Changing a Minibinder Against the Mobile Element Protein from Sporomusa, One Variant at a Time

The target was the mobile element protein from Sporomusa, possibly only one domain of it.
Target sequence: MGRYTKTLYKLTKANQMTALYGEFILKARSSCERDYYFRLQANWLRKAEALEARLRGLSRKGRRRDA
Starting binder, the first current lead: MKKEKFKTIKEEFREIKKLARELGDEQGYKITKSGDNFIDSAIKNGGEDLPIESLEAIIEDNEDEIEKLKKKLKKKRKSQ

Predicted structure:
């Protein structure tokens, strides 16, 4: 449960950062600024996807242990 | 005040690129190069009206990234 909770916390942060840079993309005044924020957002989104997969694995292990 | 934050961001980008190179983190290196291009353009134009909140977010994100990369490098050296 400590690992699951820690992973969930990291996923929550990754989703918050994804949303933050999405807002920055919308407000960007130059293509350079927009490109940078887009790259940061894409990176946080990849992290979020990996964390989601990790959570699914941790949830499956919990079910199997109970069975 | 903004000028000092630009200086901090440039220094942090340099540190991230150094650490990313040592770790073979090509994606982190490329993202940081994009940031360099953006910040260099902003400095060159002199009058670009970047919100202070955006600069503060970049600095905080950079400091988190530097901490993560230093930890990764420390682990890599221990396993060698």
Every verdict on binding here came from a computed estimate of the interface, and the structures were modelled too; nothing was measured.

The first variant changed aspartate 61 to methionine and lysine 72 to arginine, both on the binder's third helix. It ranked worse than the current lead, which stayed in place. In the lead, Asp61 hydrogen-bonded to the target's Tyr21 and lay against its ring. Met61 lost both contacts and rested on the target's Leu40 instead. Residue 72 had no steady contact before or after. A likely reason is that methionine cannot replace the hydrogen bond to a tyrosine hydroxyl, though the two changes were not tested apart.

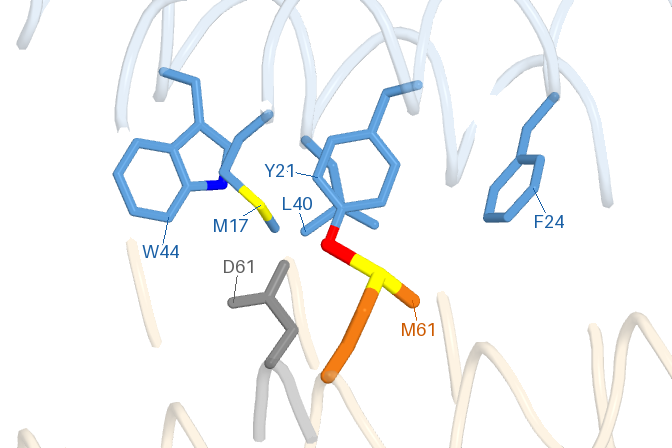
Aspartate 61 to methionine, with the old side chain in gray, the new one in orange and target residues Met17, Tyr21, Phe24, Leu40 and Trp44 in blue. Dashes in these pictures mark polar contacts in a single prediction; the text follows the consensus of the predictions, so the two can differ.

Next came serine 54 to glutamine, at the start of helix 3, together with aspartate 61 to isoleucine. This variant also underperformed the current lead in silico, so the lead was kept. Gln54 gained a hydrogen bond to the target's Tyr37, where Ser54 had made only slight contact with Phe24 and Tyr37. Ile61 still lay against the target's Tyr21 but no longer hydrogen-bonded to it, and the nearby salt bridge from the binder's Asp64 to the target's Lys13 disappeared. The lost polar contacts probably outweighed the one gained.

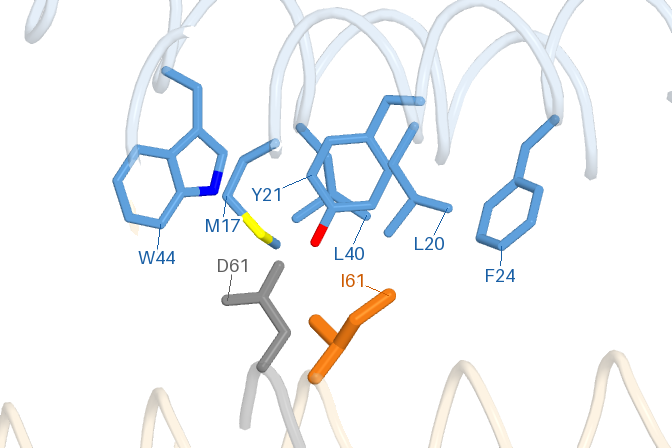
Aspartate 61 to isoleucine, shown with target residues Met17, Leu20, Tyr21, Phe24, Leu40 and Trp44.

The third variant carried glutamine 27 to methionine and phenylalanine 38 to histidine on helix 2, plus alanine 57 to proline on helix 3. It ranked far worse, and the lead did not change. Phe38 had been nestled among the target's Cys32, Glu33, Tyr36 and Tyr37, Ala57 had touched Phe24, and Gln27 had only brushed Arg46. With the changes, the model settled on no clear way of binding. Proline tends to disrupt a helix, and histidine is more polar than phenylalanine; either could have contributed, and the test does not say which.

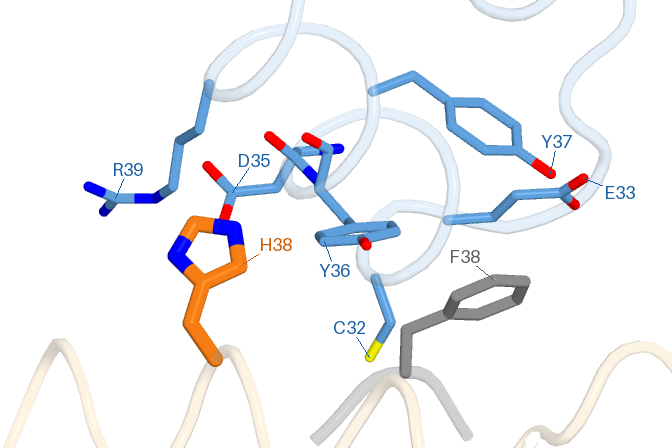
Phenylalanine 38 to histidine, with the variant laid onto the earlier design's pose, near target residues Cys32, Glu33, Asp35, Tyr36, Tyr37 and Arg39.

Then glycine 35 became phenylalanine on helix 2, and lysine 68 became isoleucine on helix 3. The result ranked far worse than the current lead, which remained the parent. Gly35 had sat close to the target's Tyr36 with only light contact, while Lys68 had been near the target's Lys47, a pairing of like charges. No dependable pose was predicted for the variant. Removing the lysine took away a repulsion, so the bulky ring where there had been no side chain is the more likely problem, but that is an inference.

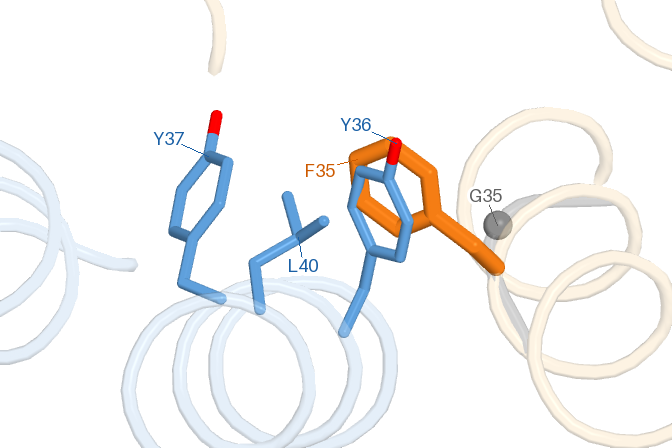
Glycine 35 to phenylalanine, with the variant laid onto the earlier design's pose, beside target residues Tyr36, Tyr37 and Leu40.

Another variant combined phenylalanine 13 to valine on helix 1, phenylalanine 38 to isoleucine on helix 2 and lysine 68 to arginine on helix 3. It ranked worse, leaving the lead as it was. Phe13 had lain on the target's Tyr36; Val13 found no steady partner. Ile38 kept only light contact with the target's Glu33 and Tyr37. Arg68 remained positive and now sat near the target's Arg39. The binder also adopted a different pose, so the losses cannot be assigned to single residues, though smaller side chains offering less apolar surface would fit.

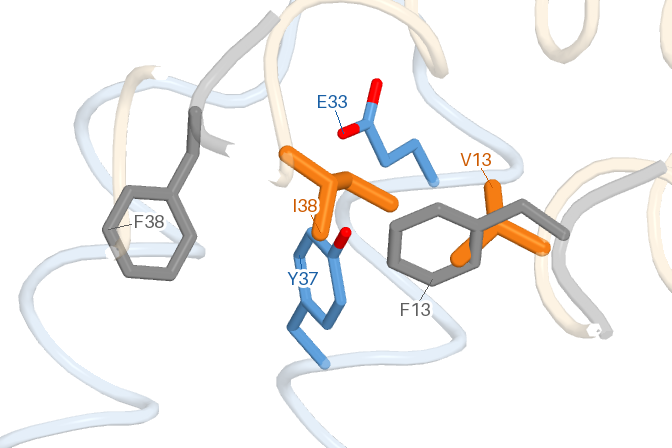
Phenylalanine 38 to isoleucine and phenylalanine 13 to valine, with the old binder laid onto the new pose, near target residues Glu33 and Tyr37.

Two helix 2 positions changed next: isoleucine 31 to asparagine and phenylalanine 38 to arginine. The pair ranked far worse, and the current lead held. Ile31 had covered the target's Arg39, Leu40 and Asn43, and Phe38 had filled the space by Cys32, Glu33, Tyr36 and Tyr37. The variant gave no pose worth trusting. Both changes swapped apolar side chains for polar ones, which probably weakened the predicted packing along this helix.

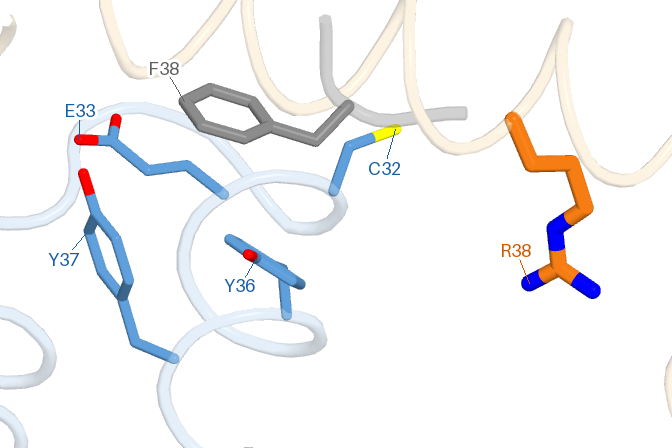
Phenylalanine 38 to arginine, with the variant laid onto the earlier design's pose, near target residues Cys32, Glu33, Tyr36 and Tyr37.

The following variant had isoleucine 31 to threonine, glutamate 48 to glycine in the loop before helix 3, and isoleucine 58 to valine on helix 3. It underperformed the current lead in silico and was set aside. Ile31 had its contacts with the target's Arg39, Leu40 and Asn43, Ile58 leaned on Tyr36, and Glu48 touched nothing steadily. The model was unsure where the variant would sit. Threonine is smaller and more polar than isoleucine, a plausible source of trouble, but three changes came at once.

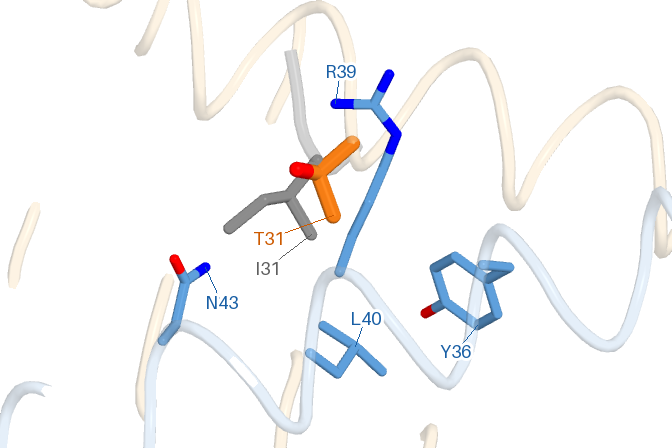
Isoleucine 31 to threonine, shown with target residues Tyr36, Arg39, Leu40 and Asn43.

Phenylalanine 13 to leucine was then paired with serine 34 to aspartate on helix 2. This variant ranked far worse, so nothing was carried forward. Phe13 had been resting on the target's Tyr36, and Ser34 had hydrogen-bonded to the target's Asp35. The prediction offered no reliable pose. An aspartate placed opposite another aspartate would be expected to repel it, which may explain much of the drop, although leucine 13 was never judged alone here.

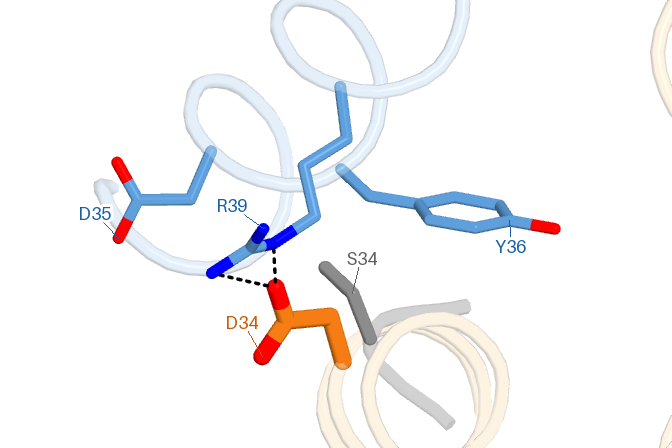
Serine 34 to aspartate, shown with target residues Asp35, Tyr36 and Arg39.

Serine 34 changed again, this time to valine, along with phenylalanine 38 to leucine. The variant ranked worse than the current lead, which stayed put. Val34 could no longer make the hydrogen bond to the target's Asp35 and lay against Glu33. Leu38 touched the target's Phe24 and Tyr37, giving up Cys32, Glu33 and Tyr36. The whole pose differed, so the contacts do not isolate a cause; losing a polar partner for Asp35 is one reasonable guess.

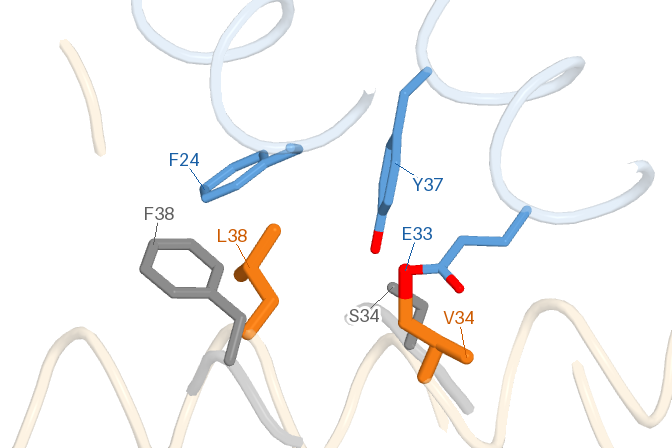
Phenylalanine 38 to leucine and serine 34 to valine, with the old binder laid onto the new pose, near target residues Phe24, Glu33 and Tyr37.

Glutamine 27 to methionine was tried with its neighbor, glycine 28 to isoleucine, near the start of helix 2. This variant outperformed the current lead in silico and became the new lead. Gln27 had barely met the target's Arg46; Met27 made light contact with both Asn43 and Arg46. Gly28 had reached nothing, while Ile28 grazed Asn43. The added apolar surface may have helped, but the new contacts were slight and explain the gain only in part.

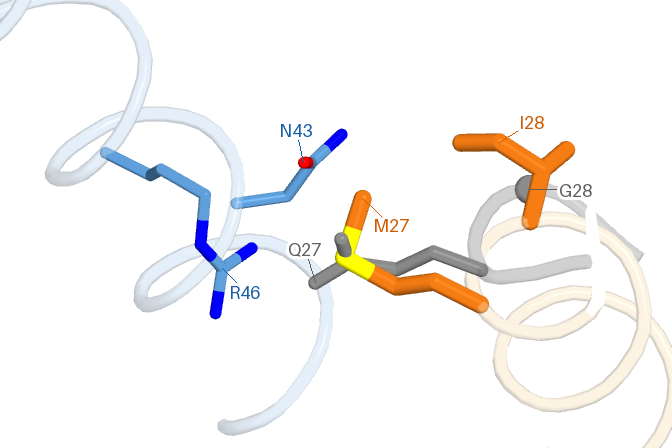
Glutamine 27 to methionine and glycine 28 to isoleucine, shown with target residues Asn43 and Arg46.

On that lead, isoleucine 31 became lysine and serine 34 became tyrosine. The variant ranked far worse, and the lead was retained. Ile31 had packed against the target's Arg39, Leu40 and Asn43. Ser34 now hydrogen-bonded to the target's Asp35 and to the backbone of Tyr36, and also touched that tyrosine. None of this could be placed with confidence in the variant. Lysine beside the target's Arg39 sets like charges together, a likely penalty, while the large tyrosine was an untested second suspect.

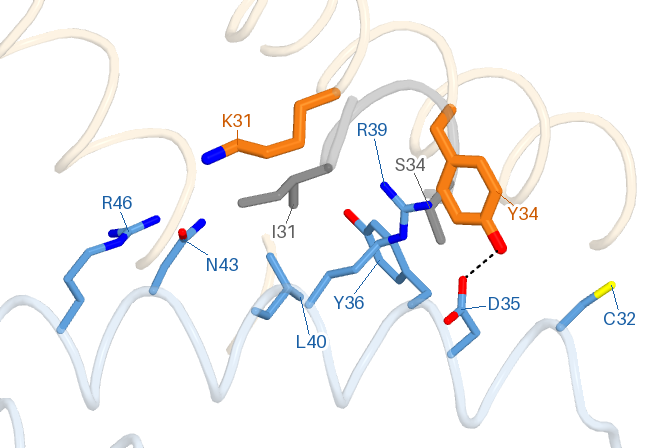
Serine 34 to tyrosine and isoleucine 31 to lysine, shown with target residues Cys32, Asp35, Tyr36, Arg39, Leu40, Asn43 and Arg46.

Helix 3 took the next two changes, alanine 57 to phenylalanine and aspartate 64 to glutamate. Together they ranked better than the current lead and replaced it. Both Ala57 and Phe57 contacted the target's Phe24, but phenylalanine brought a larger aromatic surface. Asp64 had only grazed the target's Lys13 and Trp44; Glu64 formed a salt bridge with Lys13. Ile31 also gained contact with Tyr36, while Phe38 lost Tyr37, Ile58 lost Tyr36 and Asp61 lost its packing on Tyr21. More aromatic surface and a charge pair probably made up for those losses.

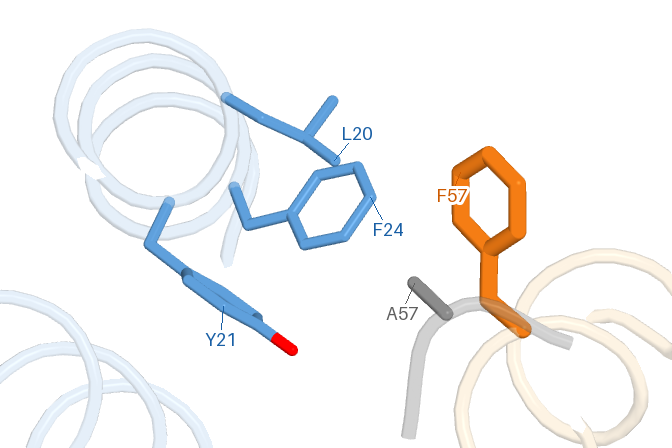
Alanine 57 to phenylalanine, shown with target residues Leu20, Tyr21 and Phe24.

The next variant changed phenylalanine 13 to histidine and serine 34 to threonine. It ranked far worse, and the current lead was kept. Phe13 had been against the target's Tyr36, and Ser34 had its hydrogen bonds to Asp35 and the backbone of Tyr36. The variant had no trustworthy pose. Threonine keeps serine's hydroxyl, so the contacts alone do not explain so large a drop; the more polar histidine may have played a part.

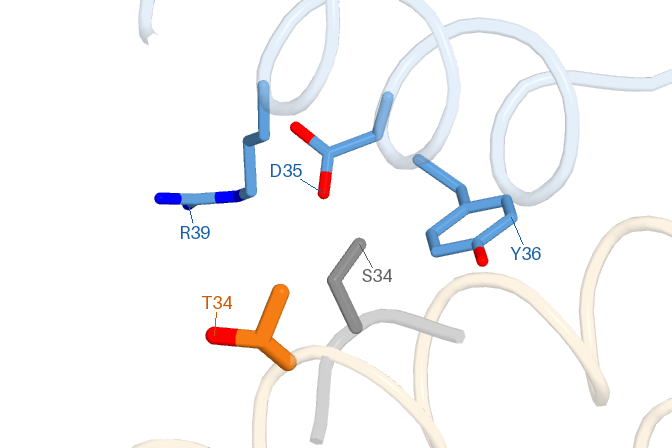
Serine 34 to threonine, with the variant laid onto the earlier design's pose, near target residues Asp35, Tyr36 and Arg39.

Two tyrosines followed: phenylalanine 13 to tyrosine and asparagine 37 to tyrosine, the latter on helix 2. This variant ranked far worse and was not carried forward. Phe13 lost its place on the target's Tyr36, and Tyr13 found no steady contact. Asn37 had just reached the target's Cys32; Tyr37 of the binder reached nothing. The pose shifted as well. Tyrosine's added hydroxyl makes it more polar than phenylalanine, which may have suited position 13 poorly, but the shift blurs the cause.

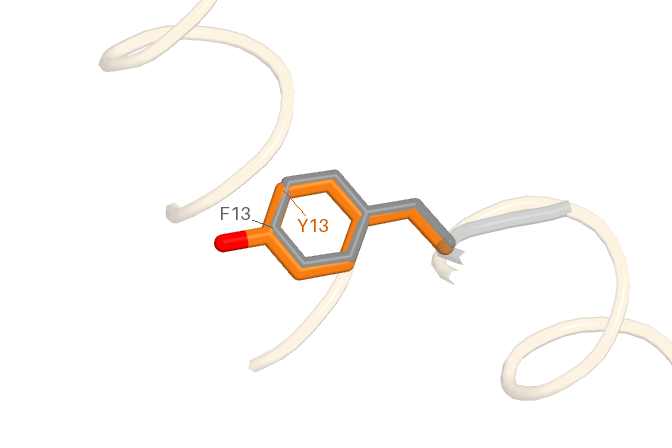
Phenylalanine 13 to tyrosine, with the old binder laid onto the new pose and no target residue close enough to be drawn.

Phenylalanine 38 to asparagine came with leucine 50 to tryptophan, in the loop before helix 3. The pair ranked far worse, so the lead stood. Phe38 had packed on the target's Cys32, Glu33 and Tyr36, and Leu50 had lightly touched Glu33. The model could not settle the variant's position. Asparagine is small and polar, a poor substitute for an aromatic ring among those residues, though the tryptophan's share is unknown.

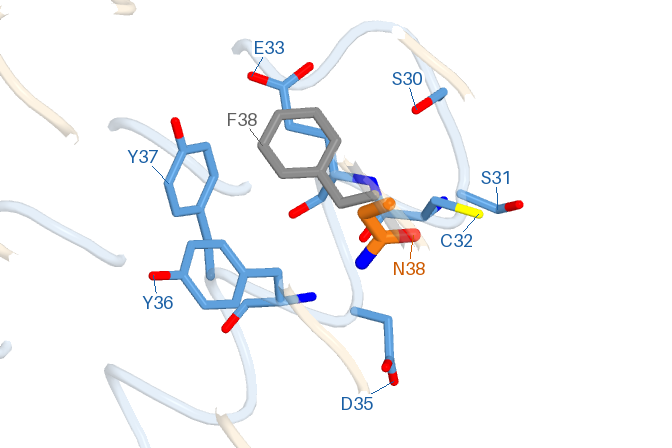
Phenylalanine 38 to asparagine, with the variant laid onto the earlier design's pose, near target residues Ser30, Ser31, Cys32, Glu33, Asp35, Tyr36 and Tyr37.

Phenylalanine 13 to leucine returned, now with lysine 30 to serine on helix 2 and lysine 68 to glutamate on helix 3. This variant outperformed the current lead in silico and took its place. Leu13 still lay on the target's Tyr36. Ser30 lightly touched Arg39, where Lys30 had met nothing. Lys68 had faced the target's Lys13 and Lys47; Glu68 made a salt bridge with Lys47. Elsewhere, the binder's Asp25 paired with Arg46, Asp49 packed on Arg29 and Ser54 on Phe24. Turning a repulsion into an attraction is the clearest likely reason, without proof that it acted alone.

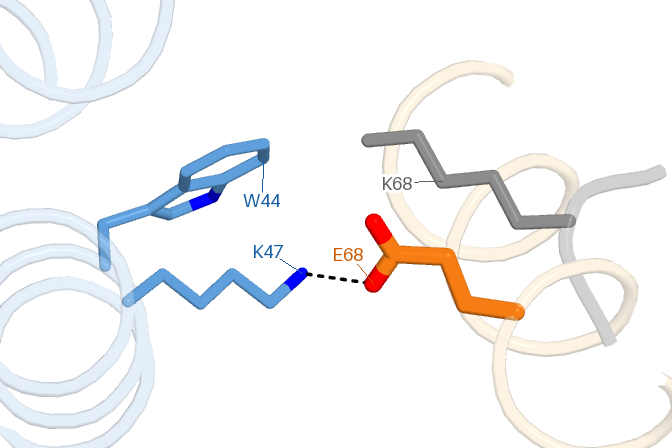
Lysine 68 to glutamate, shown with target residues Trp44 and Lys47.

That variant was the overall best, ranked far better than the starting design, and its predicted pose was confident.
Final binder: MKKEKFKTIKEELREIKKLARELGDEMIYSITKSGDNFIDSAIKNGGEDLPIESLEFIIEDNEEEIEELKKKLKKKRKSQ

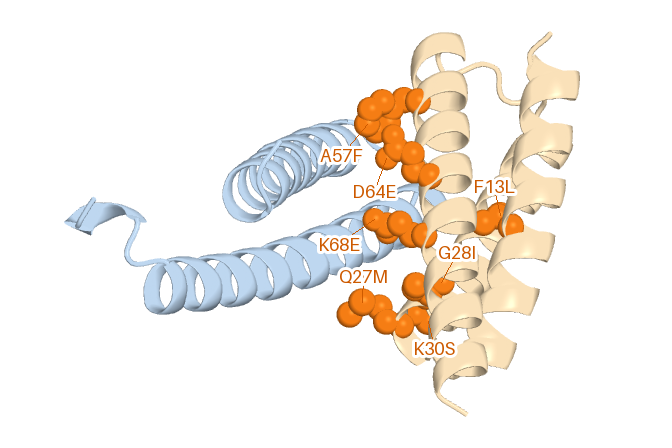
The whole final complex, with the target in pale blue, the binder in pale orange and the side chains that differ from the start as orange spheres.

What, then, did this target want from a binder? The predictions favored an apolar middle on helix 2. Phenylalanine 38 sat by the target's Cys32, Glu33 and Tyr36, and histidine, isoleucine, arginine, leucine and asparagine all ranked worse there, always alongside other changes. Isoleucine 31 covered Tyr36, Arg39, Leu40 and Asn43; asparagine, threonine and lysine fared badly in its place. Position 13 needed an apolar side chain large enough to reach Tyr36: phenylalanine and leucine both served, while valine, histidine and tyrosine came with losses.

Serine 34 suited the spot by Asp35 and Tyr36, and aspartate, valine, tyrosine and threonine did not improve on it. On helix 3, phenylalanine 57 met Met17, Leu20, Tyr21 and Phe24, and aspartate 61 hydrogen-bonded to Tyr21 and Trp44. Glutamates 64, 65 and 68 answered the target's Lys13 and Lys47, although 65 was never varied.

The predictions advise keeping acids toward the target's lysines and arginines, keeping positive charge away from them, and avoiding polar replacements at 31 and 38. They also caution against proline at 57 and a bulky ring at 35. Because every variant combined changes, each lesson about a single position remains provisional.